Redesigning an antibody against an Ignisphaera MoaD/ThiS family protein

One arginine stands out on our target, a MoaD/ThiS family protein from Ignisphaera. It sits in a helix and meets loops from both chains of the starting antibody Fv. Every structure and binding outcome here comes from computation, not measurement.

Target sequence: MPKILLMGSLRNIFGCAEISLDETKEMSFTELIRKLCAKDKRFEQIFEPNGAPRPGYLVLVDQVDVRIFDDMSKILVKSESVITIIPVVHGG

Starting antibody: VH: EVQLVESGGGLVQPGGSLRLSCAASGFTISIHFIHWVRQAPGKGLEWVAGIDPGEGDTYYADSVKGRFTISADTSKNTAYLQMNSLRAEDTAVYYCARFGNPFIPGFGYWGQGTLVTVSS VL: DIQMTQSPSSLSASVGDRVTITCRASQFVDSVFLAWYQQKPGKAPKLLIYGADTLASGVPSRFSGSGSGTDFTLTISSLQPEDFATYYCQQHYNSPWTFGQGTKVEIK

Folding the sequences together gives this model.
Amino acid sequence: MPKILLMGSLRNIFGCAEISLDETKEMSFTELIRKLCAKDKRFEQIFEPNGAPRPGYLVLVDQVDVRIFDDMSKILVKSESVITIIPVVHGG
Amino acid sequence: EVQLVESGGGLVQPGGSLRLSCAASGFTISIHFIHWVRQAPGKGLEWVAGIDPGEGDTYYADSVKGRFTISADTSKNTAYLQMNSLRAEDTAVYYCARFGNPFIPGFGYWGQGTLVTVSS
Amino acid sequence: DIQMTQSPSSLSASVGDRVTITCRASQFVDSVFLAWYQQKPGKAPKLLIYGADTLASGVPSRFSGSGSGTDFTLTISSLQPEDFATYYCQQHYNSPWTFGQGTKVEIK
């Protein structure tokens, strides 16, 4: 199952260090983010509607910054994938 | 099934100490924050403390800061509340609690509570 | 610290009544971090509503929540016998996390 690792102040906001996702199928990063935002409004504070991280957040899929991709909809999230979310501003 | 079971409550004199335990089952506390919430007899709820057991980060209400210490032993899947310099106003039922699941921002899981009485 | 003030502190109502409980925060609270709990005597609290307006699993649709900023409301559209309890709002937006003082709903 893919999982989300939460860093810094996000741990306190979510009350946990990681979230295991109940997804057995591969899906695009942007599709996954849409599902997360629909399920939990806290993700709207991290992501824009198109799946892009908002300013102040670094997002990695399997240790690769999603922002280096020209098209984030082509990033596959696999059952073993790890999504890491890191707040990058002070006070986080 | 997720369960939280508090223990260690009892009668203690003012200035004394007591340690509460919150035994967790059905989940691994290294991933999930554990909180203590207390309720004085006939009164409302008061959040007391929280811990990130994985990183060891701790948070306290001003009313207990410097007197209470929250801790966790991840190998025993148990959180603790060490209460020192106890006062009469610390008399309460003490609950441990956890968020319902990662997508539910609120205390969805509670223990049964343990009574602490601070009295001469 | 963010103080949460509930109104009223207690009320008496009949089965079938519409009940409205308000919760005022002393400072801005993002609604995502606003929860409501029900507590019956001798029991631990039970989560009713999270994110100000979203019902927890198994909570009857007669319960609803609304509000944002500093003003939040819990409504029971048609009070049932099992709804006689004490209700608490809670913010977990800023540490220390705080509860309202409670609203006791009693049978008339």

Residues are numbered sequentially along each chain, not by an antibody scheme, and that arginine is target Arg42. Each variant is made from the best design so far, called the baseline, and compared with it.

Begin in CDR-H1, where heavy-chain Phe33 lies against target Arg11, Asn12, Gly15 and Cys16, its backbone hydrogen-bonded to that of Gly15. Is the F33V variant worth pursuing for binding?

Prediction: Yes, it binds better. Valine keeps the backbone bond and the contact with Gly15, while heavy-chain Asp52 now rests against its salt-bridge partner, target Arg11. Removing the ring may let that pair settle together. F33V joins the baseline.

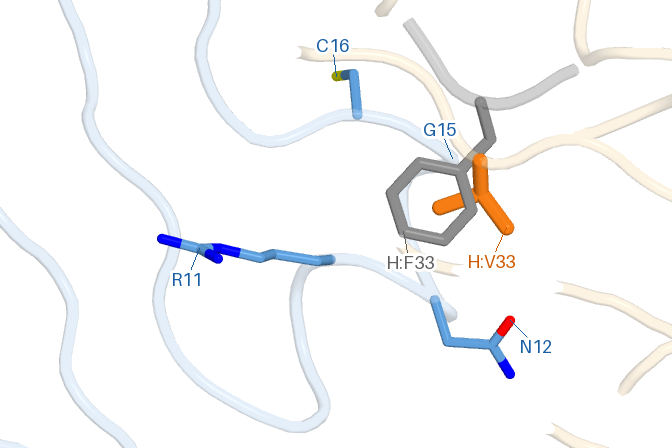
Heavy-chain F33V beside target Arg11, Asn12, Gly15 and Cys16, with the old side chain gray, the new one orange and target residues blue. Each close-up shows one of several predicted models, with close polar atoms joined by dashes; the discussion ignores those that don't recur across predictions.

In CDR-H3, heavy-chain Phe103 nestles among target Ile19, Leu36, Lys39, Asp40 and Phe43. True or false: the F103D variant and the baseline bind about equally?

Prediction: False; the variant binds far worse. It cannot be placed reliably on the target. Aspartate probably fails because it puts a short, charged group into a largely hydrophobic patch, close to another aspartate.

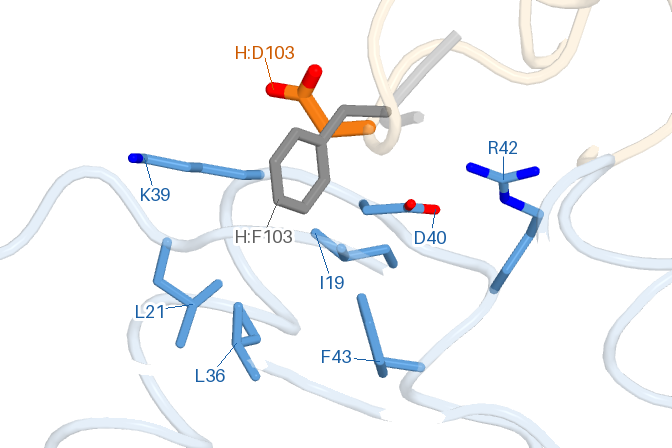
Heavy-chain F103D among target residues including Ile19, Leu36, Lys39, Asp40 and Phe43.

Light-chain Asp30, in CDR-L1, forms a hydrogen bond with target Gln45. Briefly, what does D30N do to binding?

Prediction: No appreciable effect. Asparagine only grazes Gln45, which suggests that neither the hydrogen bond nor the negative charge contributes much. The baseline keeps aspartate.

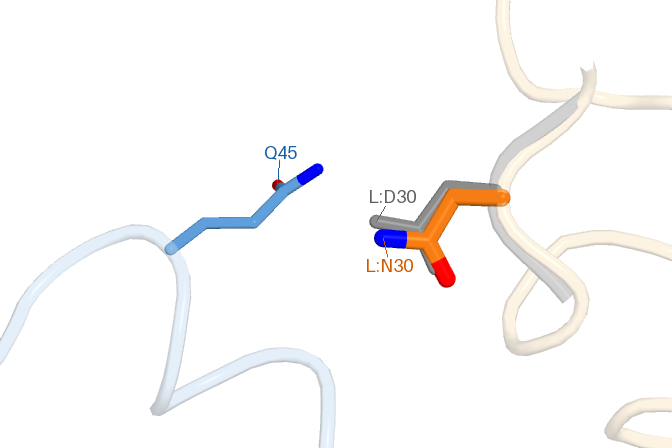
Light-chain D30N beside target Gln45.

Heavy-chain His32, in CDR-H1, makes only glancing contact with target Gly15 and Cys16. Should you prioritize H32Y when choosing which binders to make?

Prediction: No particular reason to; binding is about the same. Tyrosine does settle against Cys16, but closer contact need not bring a net gain. Histidine stays.

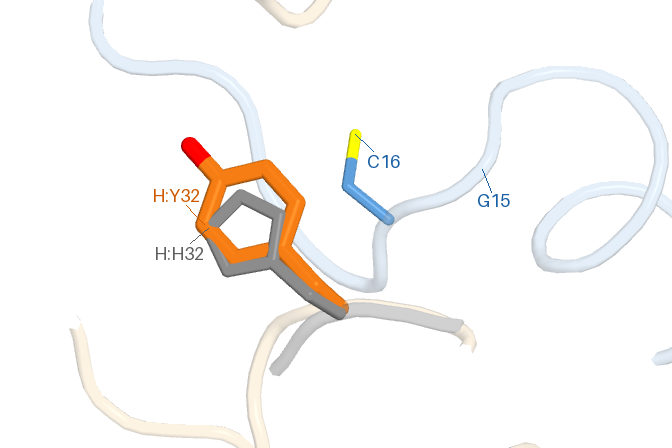
Heavy-chain H32Y beside target Gly15 and Cys16.

The light chain has its own Phe33, in CDR-L1, resting on target Ile13 and Arg42. Is light-chain F33V affinity-enhancing, affinity-reducing or affinity-neutral?

Prediction: Affinity-reducing. Valine makes no lasting contact with the target. It is probably too short to reach the isoleucine and arginine, both of which offer good surfaces for an aromatic ring.

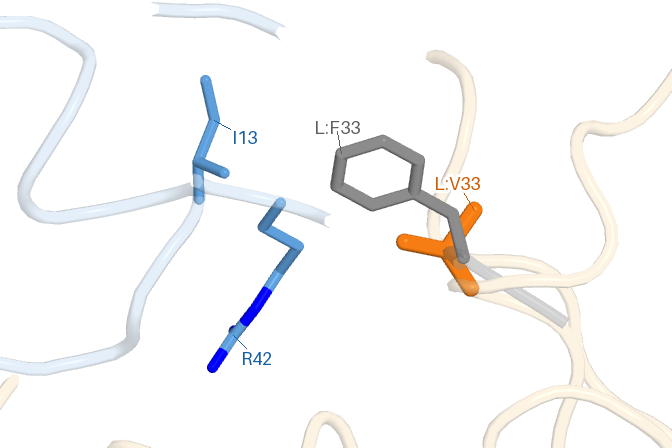
Light-chain F33V beside target Ile13 and Arg42.

Heavy-chain Phe99, in CDR-H3, presses against target Phe14 and Gly15. What is F99H likely to do to binding?

Prediction: Likely diminish it greatly. No dependable bound arrangement emerges. Histidine is also aromatic, but its smaller, more polar ring seems a poor match for a surface made of phenylalanine and glycine.

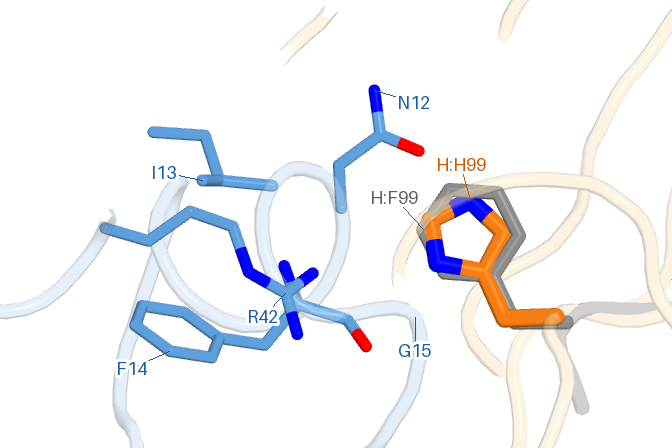
Heavy-chain F99H with target Asn12, Ile13, Phe14, Gly15 and Arg42.

Further along CDR-H3, heavy-chain Pro105 leans on target Arg42. Is the P105D variant worth pursuing?

Prediction: Not for binding, which is essentially unchanged. Aspartate stays against Arg42 and adds a salt bridge, but the backbone of heavy-chain Pro102 loses its hydrogen bond to the same arginine. The gain and loss may cancel. Proline is retained.

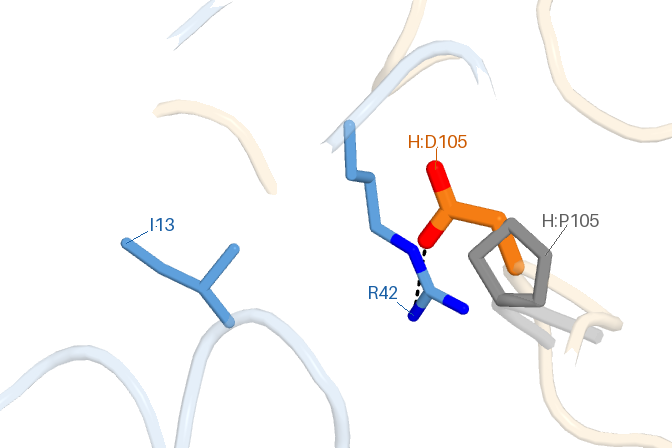
Heavy-chain P105D beside target Ile13 and Arg42.

Heavy-chain P105L replaces that same proline against target Arg42 with leucine. True or false: this variant and the baseline bind about equally?

Prediction: False; the variant binds far worse. Its position on the target becomes uncertain. Since aspartate is tolerated, losing proline's rigidity is unlikely to be the whole explanation. Leucine's nonpolar bulk may simply not fit beside the arginine.

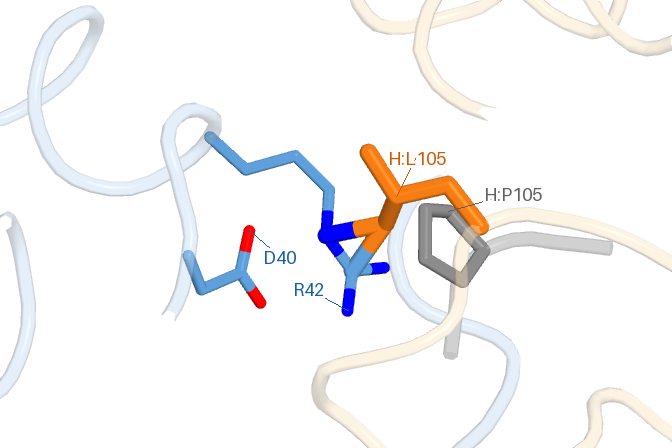
Heavy-chain P105L beside target Asp40 and Arg42.

Return to heavy-chain Phe99 and its contact with target Phe14 and Gly15. In brief, how does F99P affect binding?

Prediction: It impairs it severely. The complex cannot be modelled with confidence. Proline removes the aromatic face and constrains the backbone, and either could matter. Taken with the histidine result, this suggests a need for a large nonpolar ring.

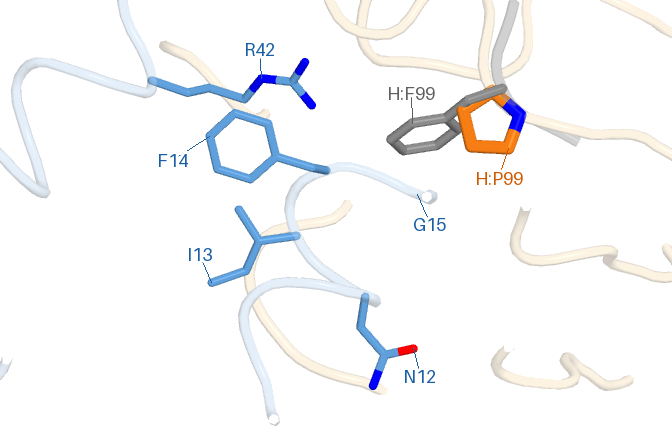
Heavy-chain F99P with target Asn12, Ile13, Phe14, Gly15 and Arg42.

Heavy-chain Ile31, in CDR-H1, meets a target strand, hydrogen-bonding backbone to backbone with Ala17 and lying against Glu18. Should you prioritize I31L?

Prediction: Yes; binding rises. Leucine keeps the same interactions, so the contacts do not explain the gain. Moving the branch point away from the backbone might ease the fit. I31L is carried forward with heavy-chain F33V.

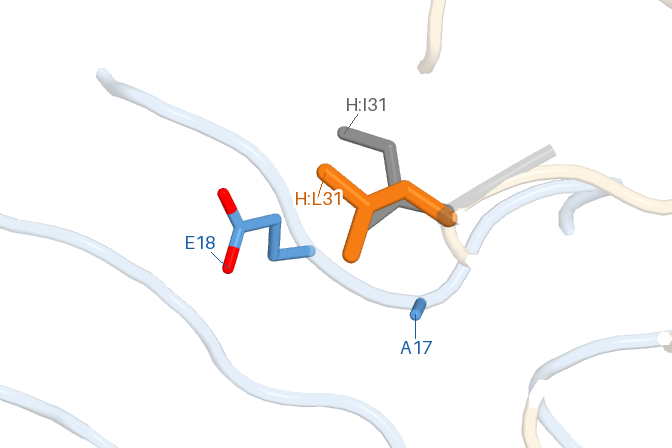
Heavy-chain I31L beside target Ala17 and Glu18.

In this baseline, light-chain Phe33 touches target Gln45 as well as Ile13 and Arg42. Would you class light-chain F33L as enhancing, reducing or neutral for affinity?

Prediction: Affinity-reducing. Leucine holds on to Arg42 but loses Ile13 and Gln45. As with valine, hydrophobic character alone appears insufficient without the ring's reach and breadth.

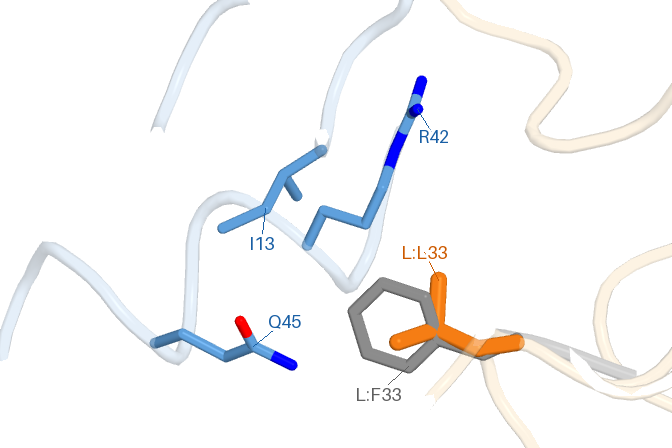
Light-chain F33L beside target Ile13, Arg42 and Gln45.

Heavy-chain Val33 sits against target Gly15, their backbones joined by a hydrogen bond. What is V33Y likely to do to binding?

Prediction: Likely diminish it sharply. No trustworthy placement is found. Phenylalanine is accommodated here in the starting design, so ring size alone is an incomplete explanation. Tyrosine's extra hydroxyl may overcrowd a tight spot or be buried without a partner.

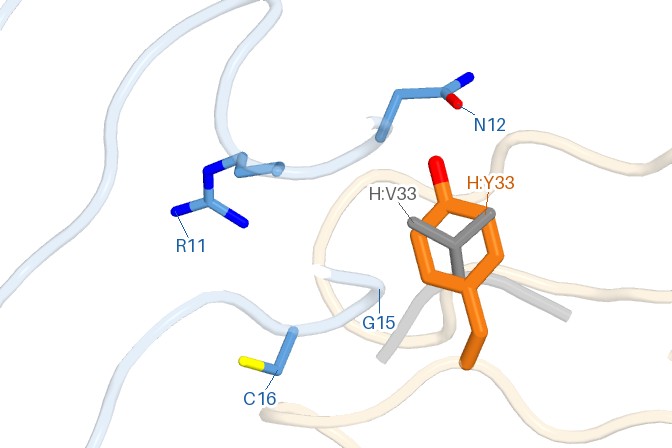
Heavy-chain V33Y with target Arg11, Asn12, Gly15 and Cys16.

Heavy-chain Pro102, in CDR-H3, contacts target Cys16 and Ile19, and its backbone hydrogen-bonds to Arg42. Is P102E worth pursuing?

Prediction: Not for binding; it stays about level. Glutamate preserves those interactions, although light-chain Asp30 loses its hydrogen bond to target Gln45. The proline ring seems dispensable, as might be expected for a bond made through the backbone. The change is not adopted.

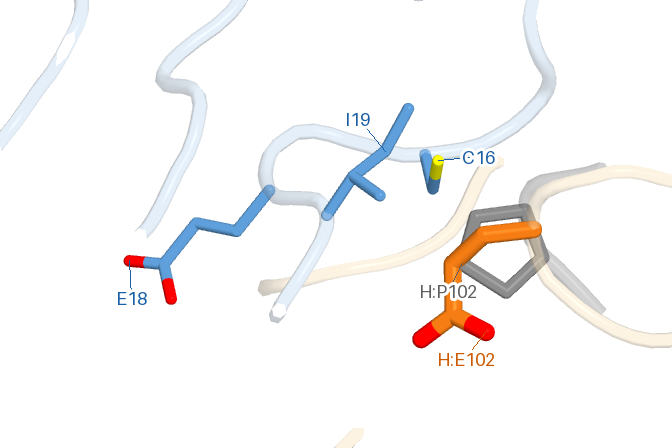
Heavy-chain P102E beside target Cys16, Glu18 and Ile19.

Heavy-chain Asp57, in CDR-H2, has no persistent contact with the target. True or false: the D57A variant and the baseline bind about equally?

Prediction: False; the variant binds better. Alanine makes no persistent contact either, so direct interactions offer no explanation. One possibility is that it relieves charge repulsion in a loop that also carries heavy-chain Asp52 and Glu55. D57A enters the baseline.

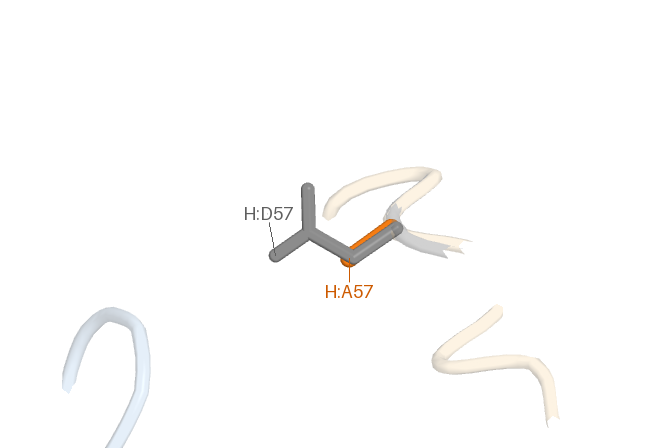
Heavy-chain D57A, with no target residue near enough to be drawn.

Light-chain Trp97, in CDR-L3, lies against target Asn12. Should W97Y be a priority to make?

Prediction: No, deprioritize it; binding falls. Tyrosine replaces the packing with a hydrogen bond to Asn12. That bond must compete with water and may be worth less than the broad face of tryptophan.

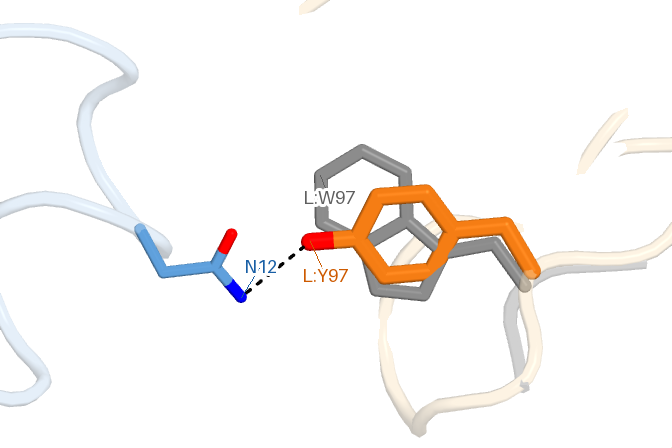
Light-chain W97Y beside target Asn12.

Consider heavy-chain Val33 again, tucked against target Gly15 and bonded to its backbone. Does V33E enhance affinity, reduce it or leave it alone?

Prediction: It reduces it greatly. The variant finds no well-defined position on the target. Glutamate probably brings an unsatisfied charge into close quarters, which fits a preference here for something compact and nonpolar.

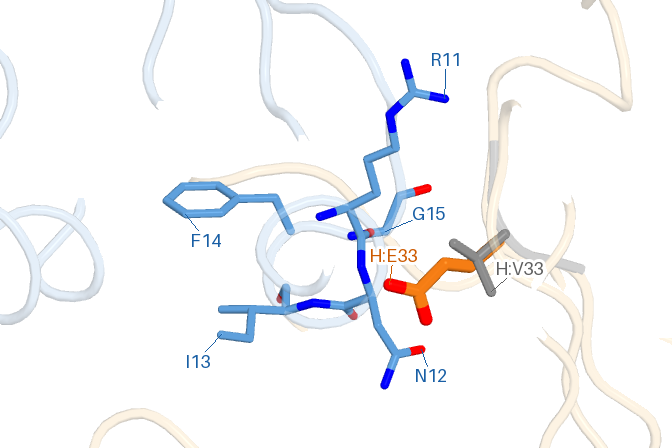
Heavy-chain V33E laid onto the baseline's pose, with target Arg11, Asn12, Ile13, Phe14 and Gly15.

Heavy-chain Leu31 rests on target Glu18 and shares a backbone hydrogen bond with Ala17. What would you expect L31W to do to binding?

Prediction: Likely diminish it. The backbone bond survives, but the contact with Glu18 goes. The large, rigid indole may be unable to lie along the strand as leucine and isoleucine do.

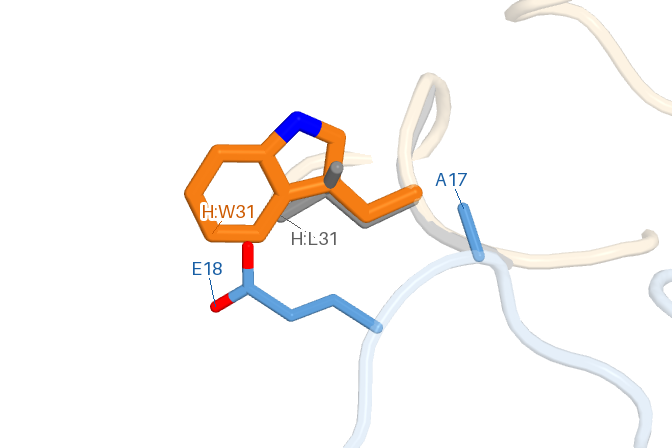
Heavy-chain L31W beside target Ala17 and Glu18.

Light-chain Val32, in CDR-L1, touches the helical target residues Lys41 and Arg42. Is the V32Y variant worth pursuing for binding?

Prediction: No, it binds worse. Tyrosine keeps those contacts and also reaches target Asp40, touching it and forming a hydrogen bond. The contacts do not account for the loss, though fitting the larger ring may strain its surroundings.

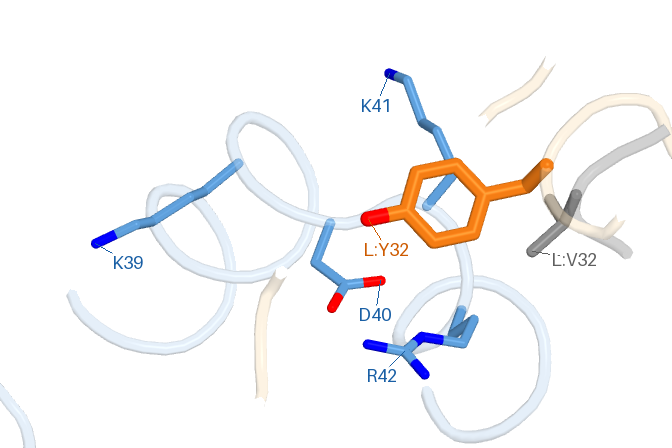
Light-chain V32Y with target Lys39, Asp40, Lys41 and Arg42.

The best design combines heavy-chain I31L, F33V and D57A with the original light chain. It is predicted to bind far better than the starting antibody, and its interface is modelled with confidence.

Final antibody: VH: EVQLVESGGGLVQPGGSLRLSCAASGFTISLHVIHWVRQAPGKGLEWVAGIDPGEGATYYADSVKGRFTISADTSKNTAYLQMNSLRAEDTAVYYCARFGNPFIPGFGYWGQGTLVTVSS VL: DIQMTQSPSSLSASVGDRVTITCRASQFVDSVFLAWYQQKPGKAPKLLIYGADTLASGVPSRFSGSGSGTDFTLTISSLQPEDFATYYCQQHYNSPWTFGQGTKVEIK

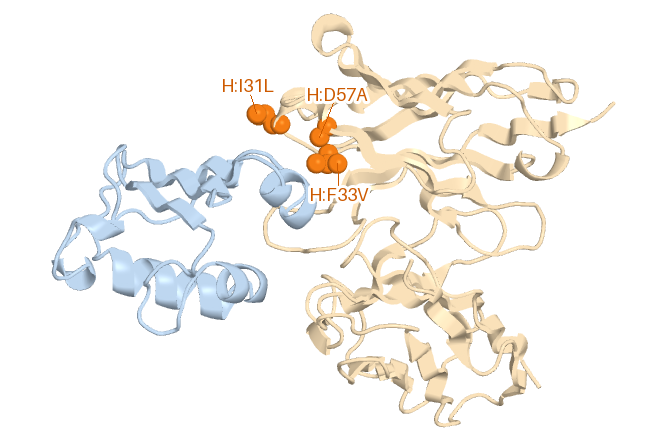
The whole final complex, with the target pale blue, the antibody pale orange and side chains that differ from the start as orange spheres.

What does this target want from a binder? The predictions favor large aromatic side chains at the positions that appear to carry the interface: heavy-chain Phe103 among target Ile19, Leu36 and Phe43, heavy-chain Phe99 on target Phe14 and Gly15, light-chain Phe33 across target Ile13 and Arg42, and light-chain Trp97 on target Asn12. Where CDR-H1 bonds to the target's backbone, they favor modest aliphatic side chains, leucine at heavy-chain 31 and valine at heavy-chain 33. In CDR-H2 they prefer alanine to aspartate at heavy-chain 57. Heavy-chain Asp52 and Glu55 form modelled salt bridges with target Arg11, though no variant tests their worth.

The predictions argue against shrinking those aromatic anchors or making them polar. They also disfavor tryptophan at heavy-chain 31, tyrosine or glutamate at heavy-chain 33, leucine at heavy-chain 105 and tyrosine at light-chain 32. The polar changes tried at light-chain 30 and heavy-chain 32, 102 and 105 are tolerated without benefit. On this surface, predicted binding appears to reward a side chain that fits more than an added hydrogen bond or salt bridge.